User: How can a minibinder grip a surface where exposed aromatic rings lie among acidic and basic side chains? The target is an alkylation response protein AidB-like acyl-CoA dehydrogenase from Flavobacteriaceae.

Target sequence: MPNFADINSGCLKMPEDSRHFPATAMQLLHEQSLLQINLPKKFRVNAERIPIYETLSKIGKCNLSAGRIYEGHLNAIKLIKDHGSESQKEYFFQEARIGRLFSVWNTEMSSEALTAQVSYSKLKLNGAKTFCSGGLQIDHAIITAEVDEDKQMLILPLKEYPKLIEDWSLWNPMGMKNSVSCRIDFSGLEVSSDLKLGKLNVYQQQPWFSGGAMRFAAVQFGGAEALMLSAIDHLNAQNKSSDPYQQQRMGTMAILIESGKFWLQKAQKIDDNQKNYTSAEIVNFADMMRSAILNISEEILQLTERSIGVQGFMENHPMEQVYRDLKVYLKQPGPDLALKNVGAYTFDYYKK

Starting binder: GWEYIDEYLLRVKRRFKFLRDKFIENLKEIVEDSKRKGRSLEEMRKLFEKEFKDFEEDSKKLAEFFKEELPEVVKKQEEEERRKQ

Here is the predicted structure of the unmutated complex.
Amino acid sequence: MPNFADINSGCLKMPEDSRHFPATAMQLLHEQSLLQINLPKKFRVNAERIPIYETLSKIGKCNLSAGRIYEGHLNAIKLIKDHGSESQKEYFFQEARIGRLFSVWNTEMSSEALTAQVSYSKLKLNGAKTFCSGGLQIDHAIITAEVDEDKQMLILPLKEYPKLIEDWSLWNPMGMKNSVSCRIDFSGLEVSSDLKLGKLNVYQQQPWFSGGAMRFAAVQFGGAEALMLSAIDHLNAQNKSSDPYQQQRMGTMAILIESGKFWLQKAQKIDDNQKNYTSAEIVNFADMMRSAILNISEEILQLTERSIGVQGFMENHPMEQVYRDLKVYLKQPGPDLALKNVGAYTFDYYKK
Amino acid sequence: GWEYIDEYLLRVKRRFKFLRDKFIENLKEIVEDSKRKGRSLEEMRKLFEKEFKDFEEDSKKLAEFFKEELPEVVKKQEEEERRKQ
């Protein structure tokens, strides 16, 4: 089992610079063999299965920006596992084994949508991606490019393209600064067709696409747990653990955190037994989980704010950065749509 | 021994392998498409020539990349040899 004590020691408050990549945290993940947990057995460093969702939450508990980069890394490896050629798998899984970082960059502004002109041997790119977490510290990025009305995944070894530049003009958030989610312009790149990952339109194929929501929710949950623990440490230091109103708020937080752990356990069970579930069941569970973790996290944010008060928002308090980071990270796309879809599924399920 | 150099050689081997595998696949695809679409042999030959040109360009770029990476790999190996002592 990984030793999270070393990762916890790397959870020191990060400098507040949007360009400050969490290199120490990511190196510790490599040293603990955590960058390799979802590789096929042939490429894994350890023989034992490591629970992915519990691991995601433990990393988020330590460092939300590192957790964001880490969930993207696991997502990329899964896409290669699902869609890569045997030659691509042989190369990229060895790259992951030696500690190379992976990402998935789909987000774009509509005015700069990434497109590709395709021939047998080349793709000529035009456009940019936004919110490219990890920036050019990532070794291999999966990007999506529009080909006519279809979507093609490309797996780019970024160091083979030294002209790429990080554009920081869009990444000035109140939190998650250390995810370094810059804009990258791919215009003018000619990419060999050997870097096409899978067939057209497989990126959004369900149920695999919804797996991303379960992963980011697990990391977010870790941040919520870190907030509750910060409140506990703060209140103990002030000898307030016997205050009945603080006890009542802490009881609510404890129930919320326990509920979140059940969501993570079910996510792991589904991943371990995917053939036992329909695509619709998996998609609905992912929408439920991300929505539940959003609610749990928002309540934890409110309760910790009330329990600690203004002291939690002083720059030297361990809570204030976690609070700001979680607030930003919870702003994943489509929360109302996810909840609406759960409702629609529920009506259909109980119709019979 | 030279763990970082051995890893580098494996990476070089595998990266060139999937470039080559796709190149061969592209040639096969051109043949299949040409038969299906009724292309002349001259049309197919021109597509083959473009594939060879592109493969030569891609191979050259890839070789330059690994050539440029080698000093850093050697530096890592030298640091590891010092740590072992």

Expert: It has to cover the rings while leaving the charges around them paired or in water. This 85-residue binder presents two helices, the first running past the target's Y91 and on to its loop residue Y120. All structures and binding effects here are computed, and would take experiments to confirm.

User: What happens to binding with R14L+E29V?

Expert: It is predicted to improve, making this variant the current lead. On the first helix, L14 still rests against the target's E90 and Y91, while binder K17 takes over the salt bridge to E90. Removing arginine from near target K42 may ease repulsion. V29 touches target Y120 as glutamate does, and neither substitution can take sole credit.

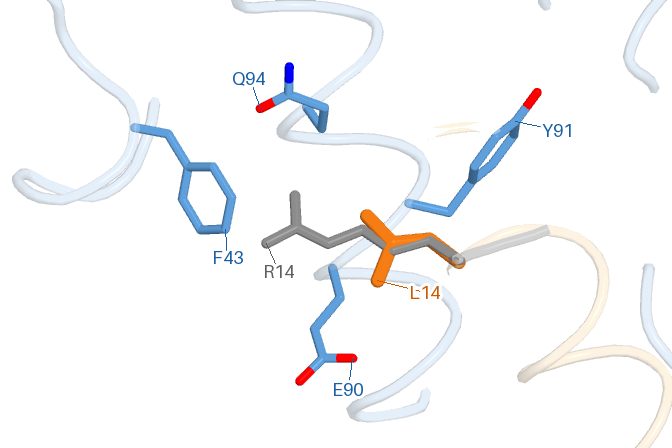
R14L beside target F43, E90, Y91 and Q94, with the old side chain gray, the new one orange and target residues blue. Dashes in these pictures mark polar contacts in a single prediction; only those that persist from model to model count as bonds in the text.

User: Would K22Q+F65K hold the target more firmly?

Expert: No, about as firmly in the prediction, so the lead stays. Q22 keeps contact with target S193 and D194 without putting a positive charge near K196. On the second helix, K65 touches target E160 but loses K159. The binder's R15 and K17 also lose salt bridges to target E160 and E90, perhaps offsetting any benefit.

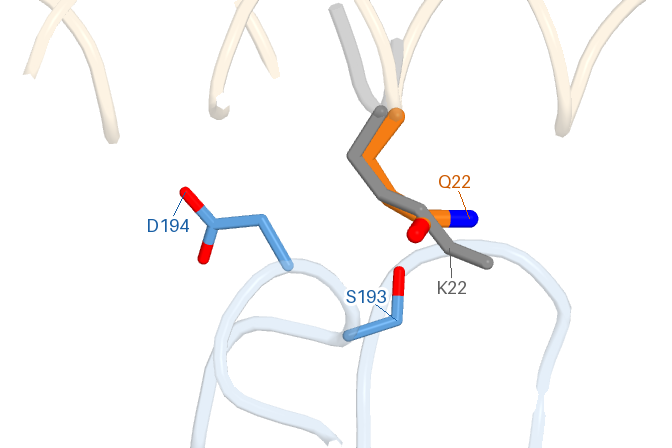
K22Q beside target S193 and D194.

User: What is the expected effect of V29E+E51T+E68K?

Expert: It is expected to enhance binding, and all three substitutions carry forward. Position 29 returns to glutamate, still against target Y120. On the second helix, the shorter T51 only grazes target Y120 and S121, where glutamate lies against both, and position 68 has no lasting contact either way. These contacts do not explain the gain.

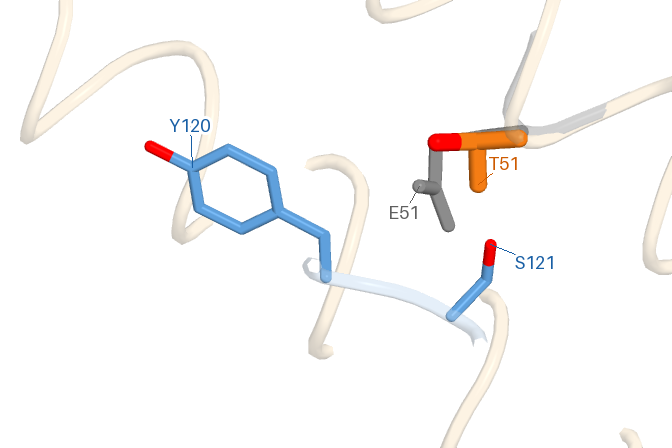
E51T beside target Y120 and S121.

User: Is E7V+D58W stronger or weaker than the current lead?

Expert: Neither; it is predicted to be on par and is set aside. V7 keeps the contact with target I98. W58 trades a salt bridge with target K122 for packing along K122, E190, V191 and S192 and a hydrogen bond to the S121 backbone. Binder D54 picks up the bridge, yet the extra coverage brings no net gain.

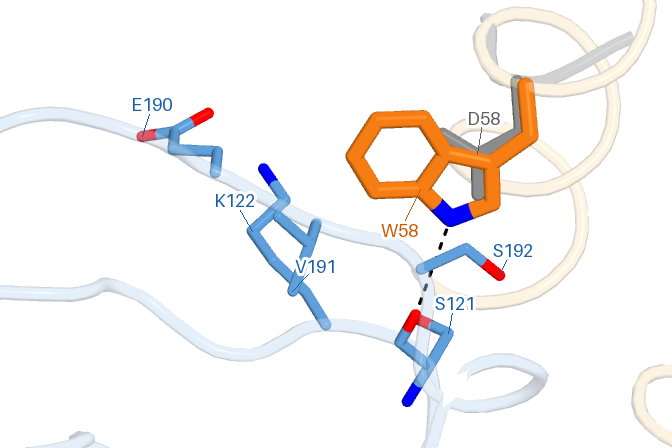
D58W beside target S121, K122, E190, V191 and S192.

User: What does F18M do to binding?

Expert: Predicted binding improves, giving a new lead. Midway along the first helix, methionine keeps phenylalanine's contacts with target S87, Q88, Y91, F92 and D194, losing only L195. This substitution stands alone, so the credit is its own. A flexible nonpolar chain may fit this partly aromatic, partly polar patch better than a rigid ring.

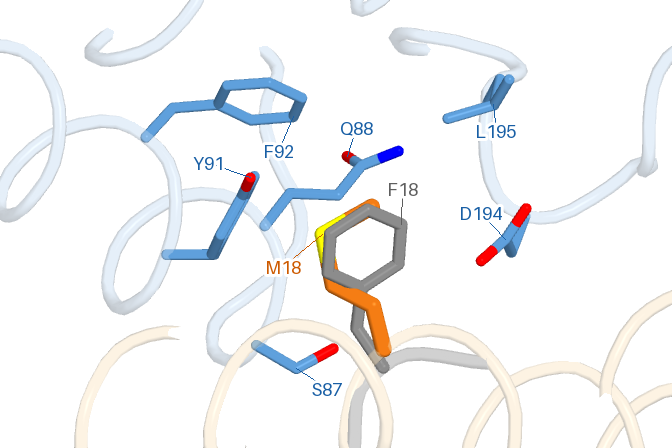
F18M among target S87, Q88, Y91, F92, D194 and L195.

User: Would D58Y give a firmer hold?

Expert: No, the modelled hold is about the same, and D58 stays. Tyrosine lies against target V191 and S192 and hydrogen-bonds to the V191 backbone. The salt bridge to target K122 again passes to binder D54, while binder K50 comes near that same positive charge. An aromatic ring seems to offer no advantage here.

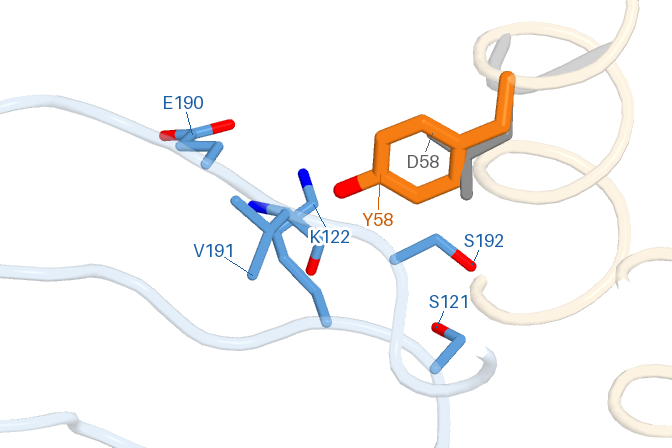
D58Y beside target K122, V191 and S192.

User: What effect should I expect from M18Y+L19R+I30E?

Expert: Binding is expected to diminish, so the lead stands. Y18 keeps methionine's neighbours and hydrogen-bonds to the backbone of target D194. R19 replaces a backbone hydrogen bond to D194 with a salt bridge, but binder R15 loses its own bridge there. E30 gives up isoleucine's packing on target Y120. Those losses, or the return of a ring at 18, could be responsible.

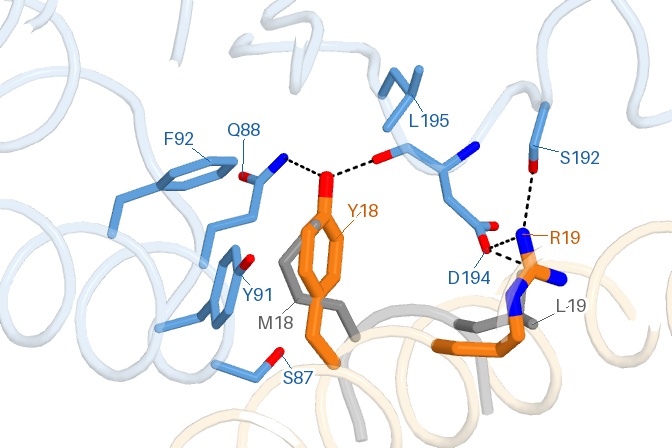
M18Y+L19R near target S87, Q88, Y91, F92 and D194.

User: Is I30M+D33I+F65R a stronger or weaker binder?

Expert: Weaker, by prediction, and it is dropped. Positions 30 and 33 both let go of target Y120, including aspartate's hydrogen bond, and binder N26 and E29 lose that tyrosine too. R65 gains a salt bridge with target E160 but leaves K159. Disruption around Y120 is a plausible cause, though it is not isolated.

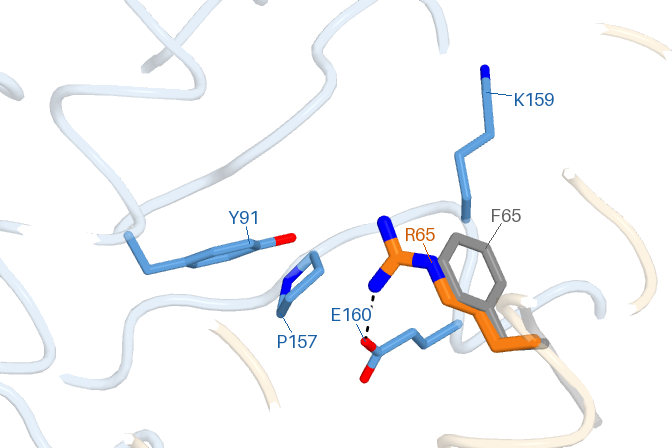
F65R beside target Y91, P157, K159 and E160.

User: What happens if we go with E3K+K22Q?

Expert: Computed binding is roughly unchanged, and the lead stays. Position 3 makes no stable contact with either charge. Q22 again touches target S193 and D194 and removes the like charge near K196, while binder N26 loses its packing on target Y120. Relieving that repulsion appears to count for little.

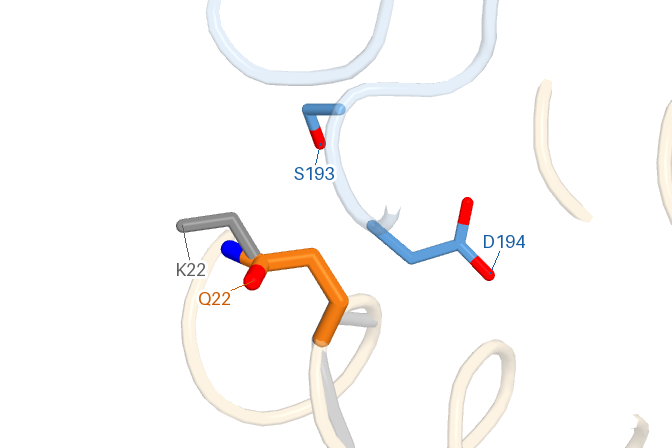
K22Q next to target S193 and D194.

User: Would the binder hold on more firmly with K22N+K50E?

Expert: No, it is predicted to hold about as before, so neither is kept. The shorter N22 hydrogen-bonds to target S193 instead of packing against it, and still touches D194. Position 50 only brushes target S119 and S121, which may be why reversing its charge goes unnoticed.

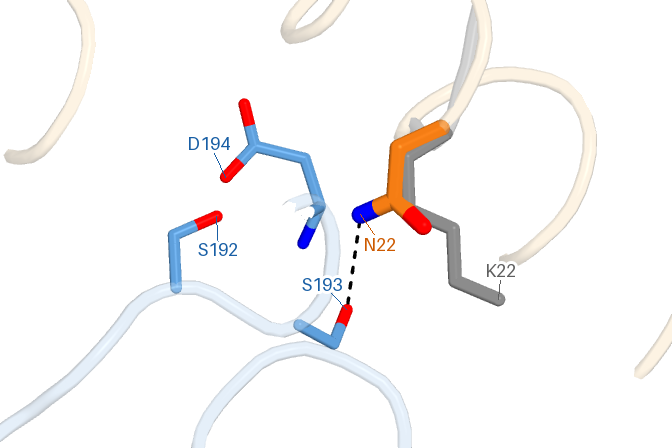
K22N beside target S192, S193 and D194.

User: What is the expected effect of R15K+N26D?

Expert: It is expected to weaken binding and is not carried forward. R15 bridges both E160 and D194 on the target; lysine stays against Y91 but pairs only with E160. Arginine's broad charged group probably spans the two acids better. D26 also loses a hydrogen bond to the target's Y120 backbone while keeping one to S193, so either substitution may contribute.

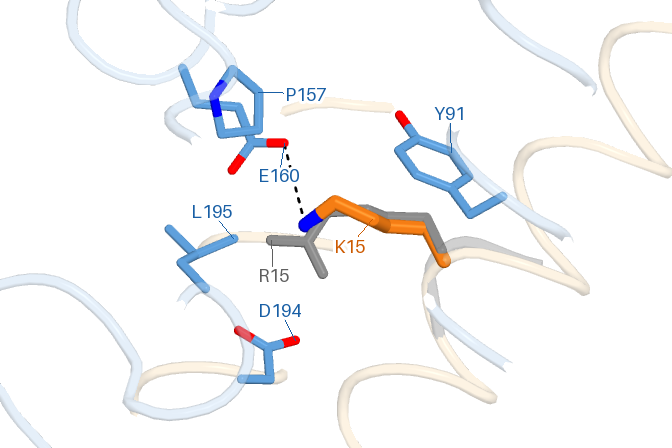
R15K beside target Y91, E160 and D194.

User: Is L10Y+K22N+T51F stronger or weaker than the current lead?

Expert: Neither in the prediction, so the lead remains. Y10 touches target Q94 as leucine does, and N22 again hydrogen-bonds to target S193. F51 packs against target Y120 and S121, where threonine hardly reaches. Binder K50 also meets Y120, but N26 and E29 leave it, suggesting an even exchange of contacts.

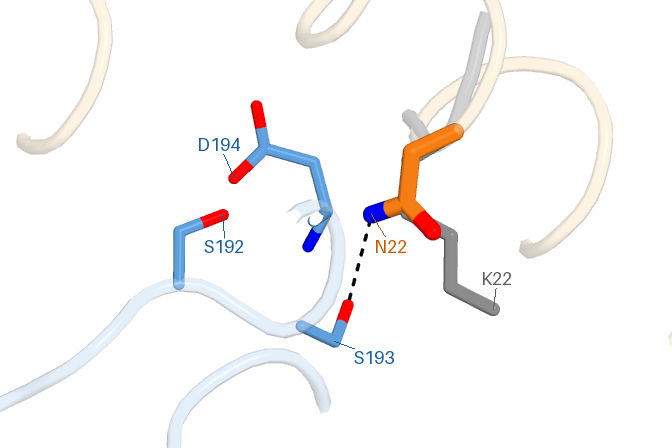
K22N near target S192, S193 and D194.

User: How does binding change with K22H+N26I?

Expert: Predicted binding hardly changes, and the pair is set aside. H22 adds hydrogen bonds to target S193 and the backbones of S193 and D194. I26 still touches target Y120 but cannot make asparagine's hydrogen bonds to the Y120 backbone and S193. The gains and losses may cancel.

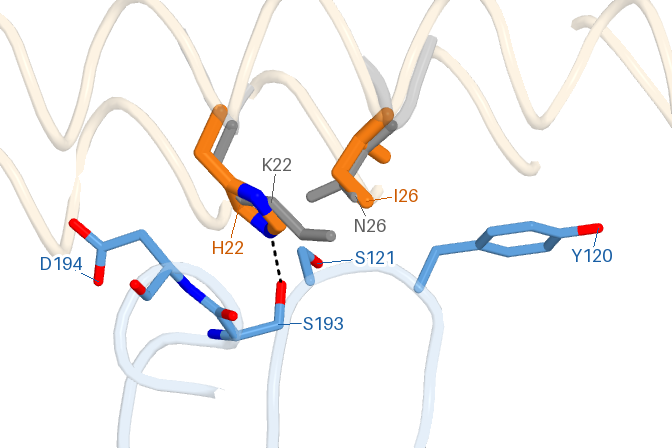
K22H+N26I beside target Y120, S121, S193 and D194.

User: Would R11F+L14K+K22A grip more firmly?

Expert: No, the computed grip is similar, and the lead holds. F11 exchanges a salt bridge with target E95 for packing across Y91, Q94, E95 and I98. K14 takes the bridge to target E90 from binder K17, A22 touches only target D194, and binder E7 leaves target I98. The ring's packing may compensate for these losses.

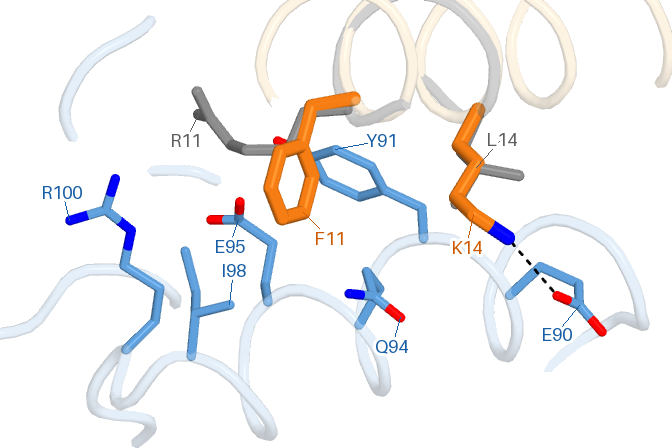
R11F+L14K beside target E90, Y91, Q94, E95 and I98.

User: What should I expect from R11D+D21L+F65R?

Expert: Binding is expected to diminish greatly, and the variant is dropped. It has no reliable bound arrangement, so its new contacts are unknown. In the lead, R11 pairs with target E95, D21 hydrogen-bonds to target S87, and F65 lies against target K159 and E160. D11 could repel E95, but the blame cannot be assigned to one substitution.

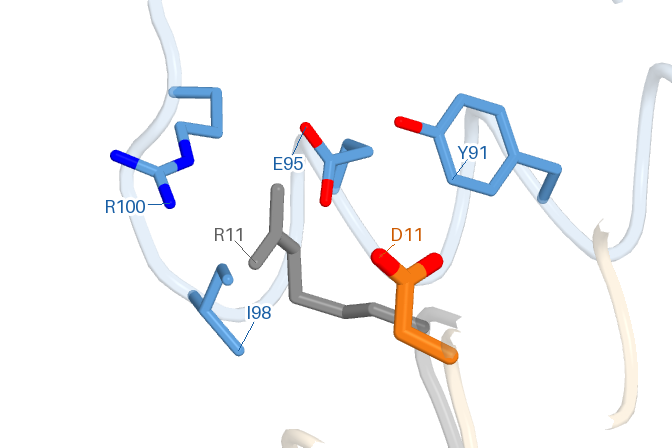
R11D laid onto the lead's pose, beside target Y91, E95, I98 and R100.

User: Is L14I+M18T stronger or weaker?

Expert: Far weaker, as predicted binding goes, so the lead stays. I14 keeps target E90 and Y91 but loses Q94. T18 touches target S87 and hydrogen-bonds to D194, but no longer reaches Q88, Y91 or F92. Binder E7 also leaves target I98. Threonine is probably too short for the aromatic patch, and both new side chains are beta-branched, which helices tend to disfavor.

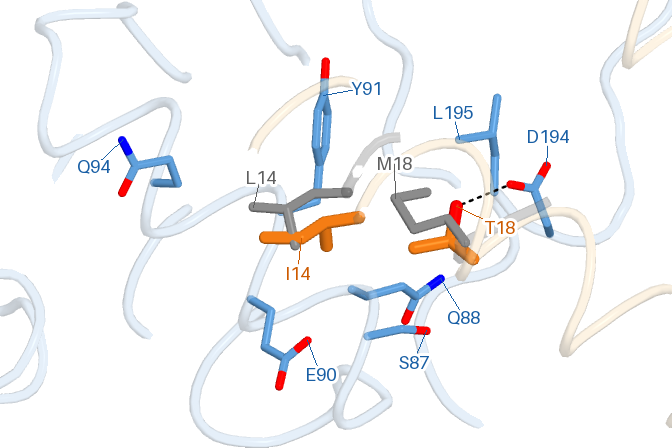
L14I+M18T beside target S87, Q88, E90, Y91, Q94 and D194.

User: Which design ranks best overall?

Expert: The one carrying R14L+F18M+E51T+E68K, which is predicted to bind far better than the start, with a confidently modelled interface.

Final binder: GWEYIDEYLLRVKLRFKMLRDKFIENLKEIVEDSKRKGRSLEEMRKLFEKTFKDFEEDSKKLAEFFKKELPEVVKKQEEEERRKQ

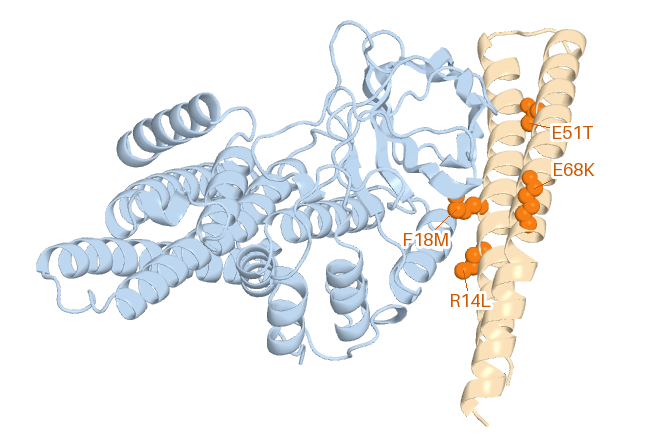
The final complex, with the target pale blue, the binder pale orange and side chains that differ from the start as orange spheres.

User: What does this target want from a binder?

Expert: The predictions favor a first helix that covers the target's Y91 and F92 and pairs with the acids around them. Methionine at binder position 18 has the clearest support. Combined variants point to leucine at 14, with K17 bridging target E90, and arginine at 15 spanning target E160 and D194. They also favor keeping nonpolar I30 and hydrogen-bonding D33 against target Y120.

Binder position 11 appears to accept arginine or phenylalanine, and 22 tolerates varied side chains. On the second helix, aromatics at 51 or 58 add contacts without predicted gain. The things to avoid, all inferred from combined substitutions, are a short polar residue at 18, an acid at 11, losing R15's double salt bridge, and pulling positions 30 and 33 away from target Y120.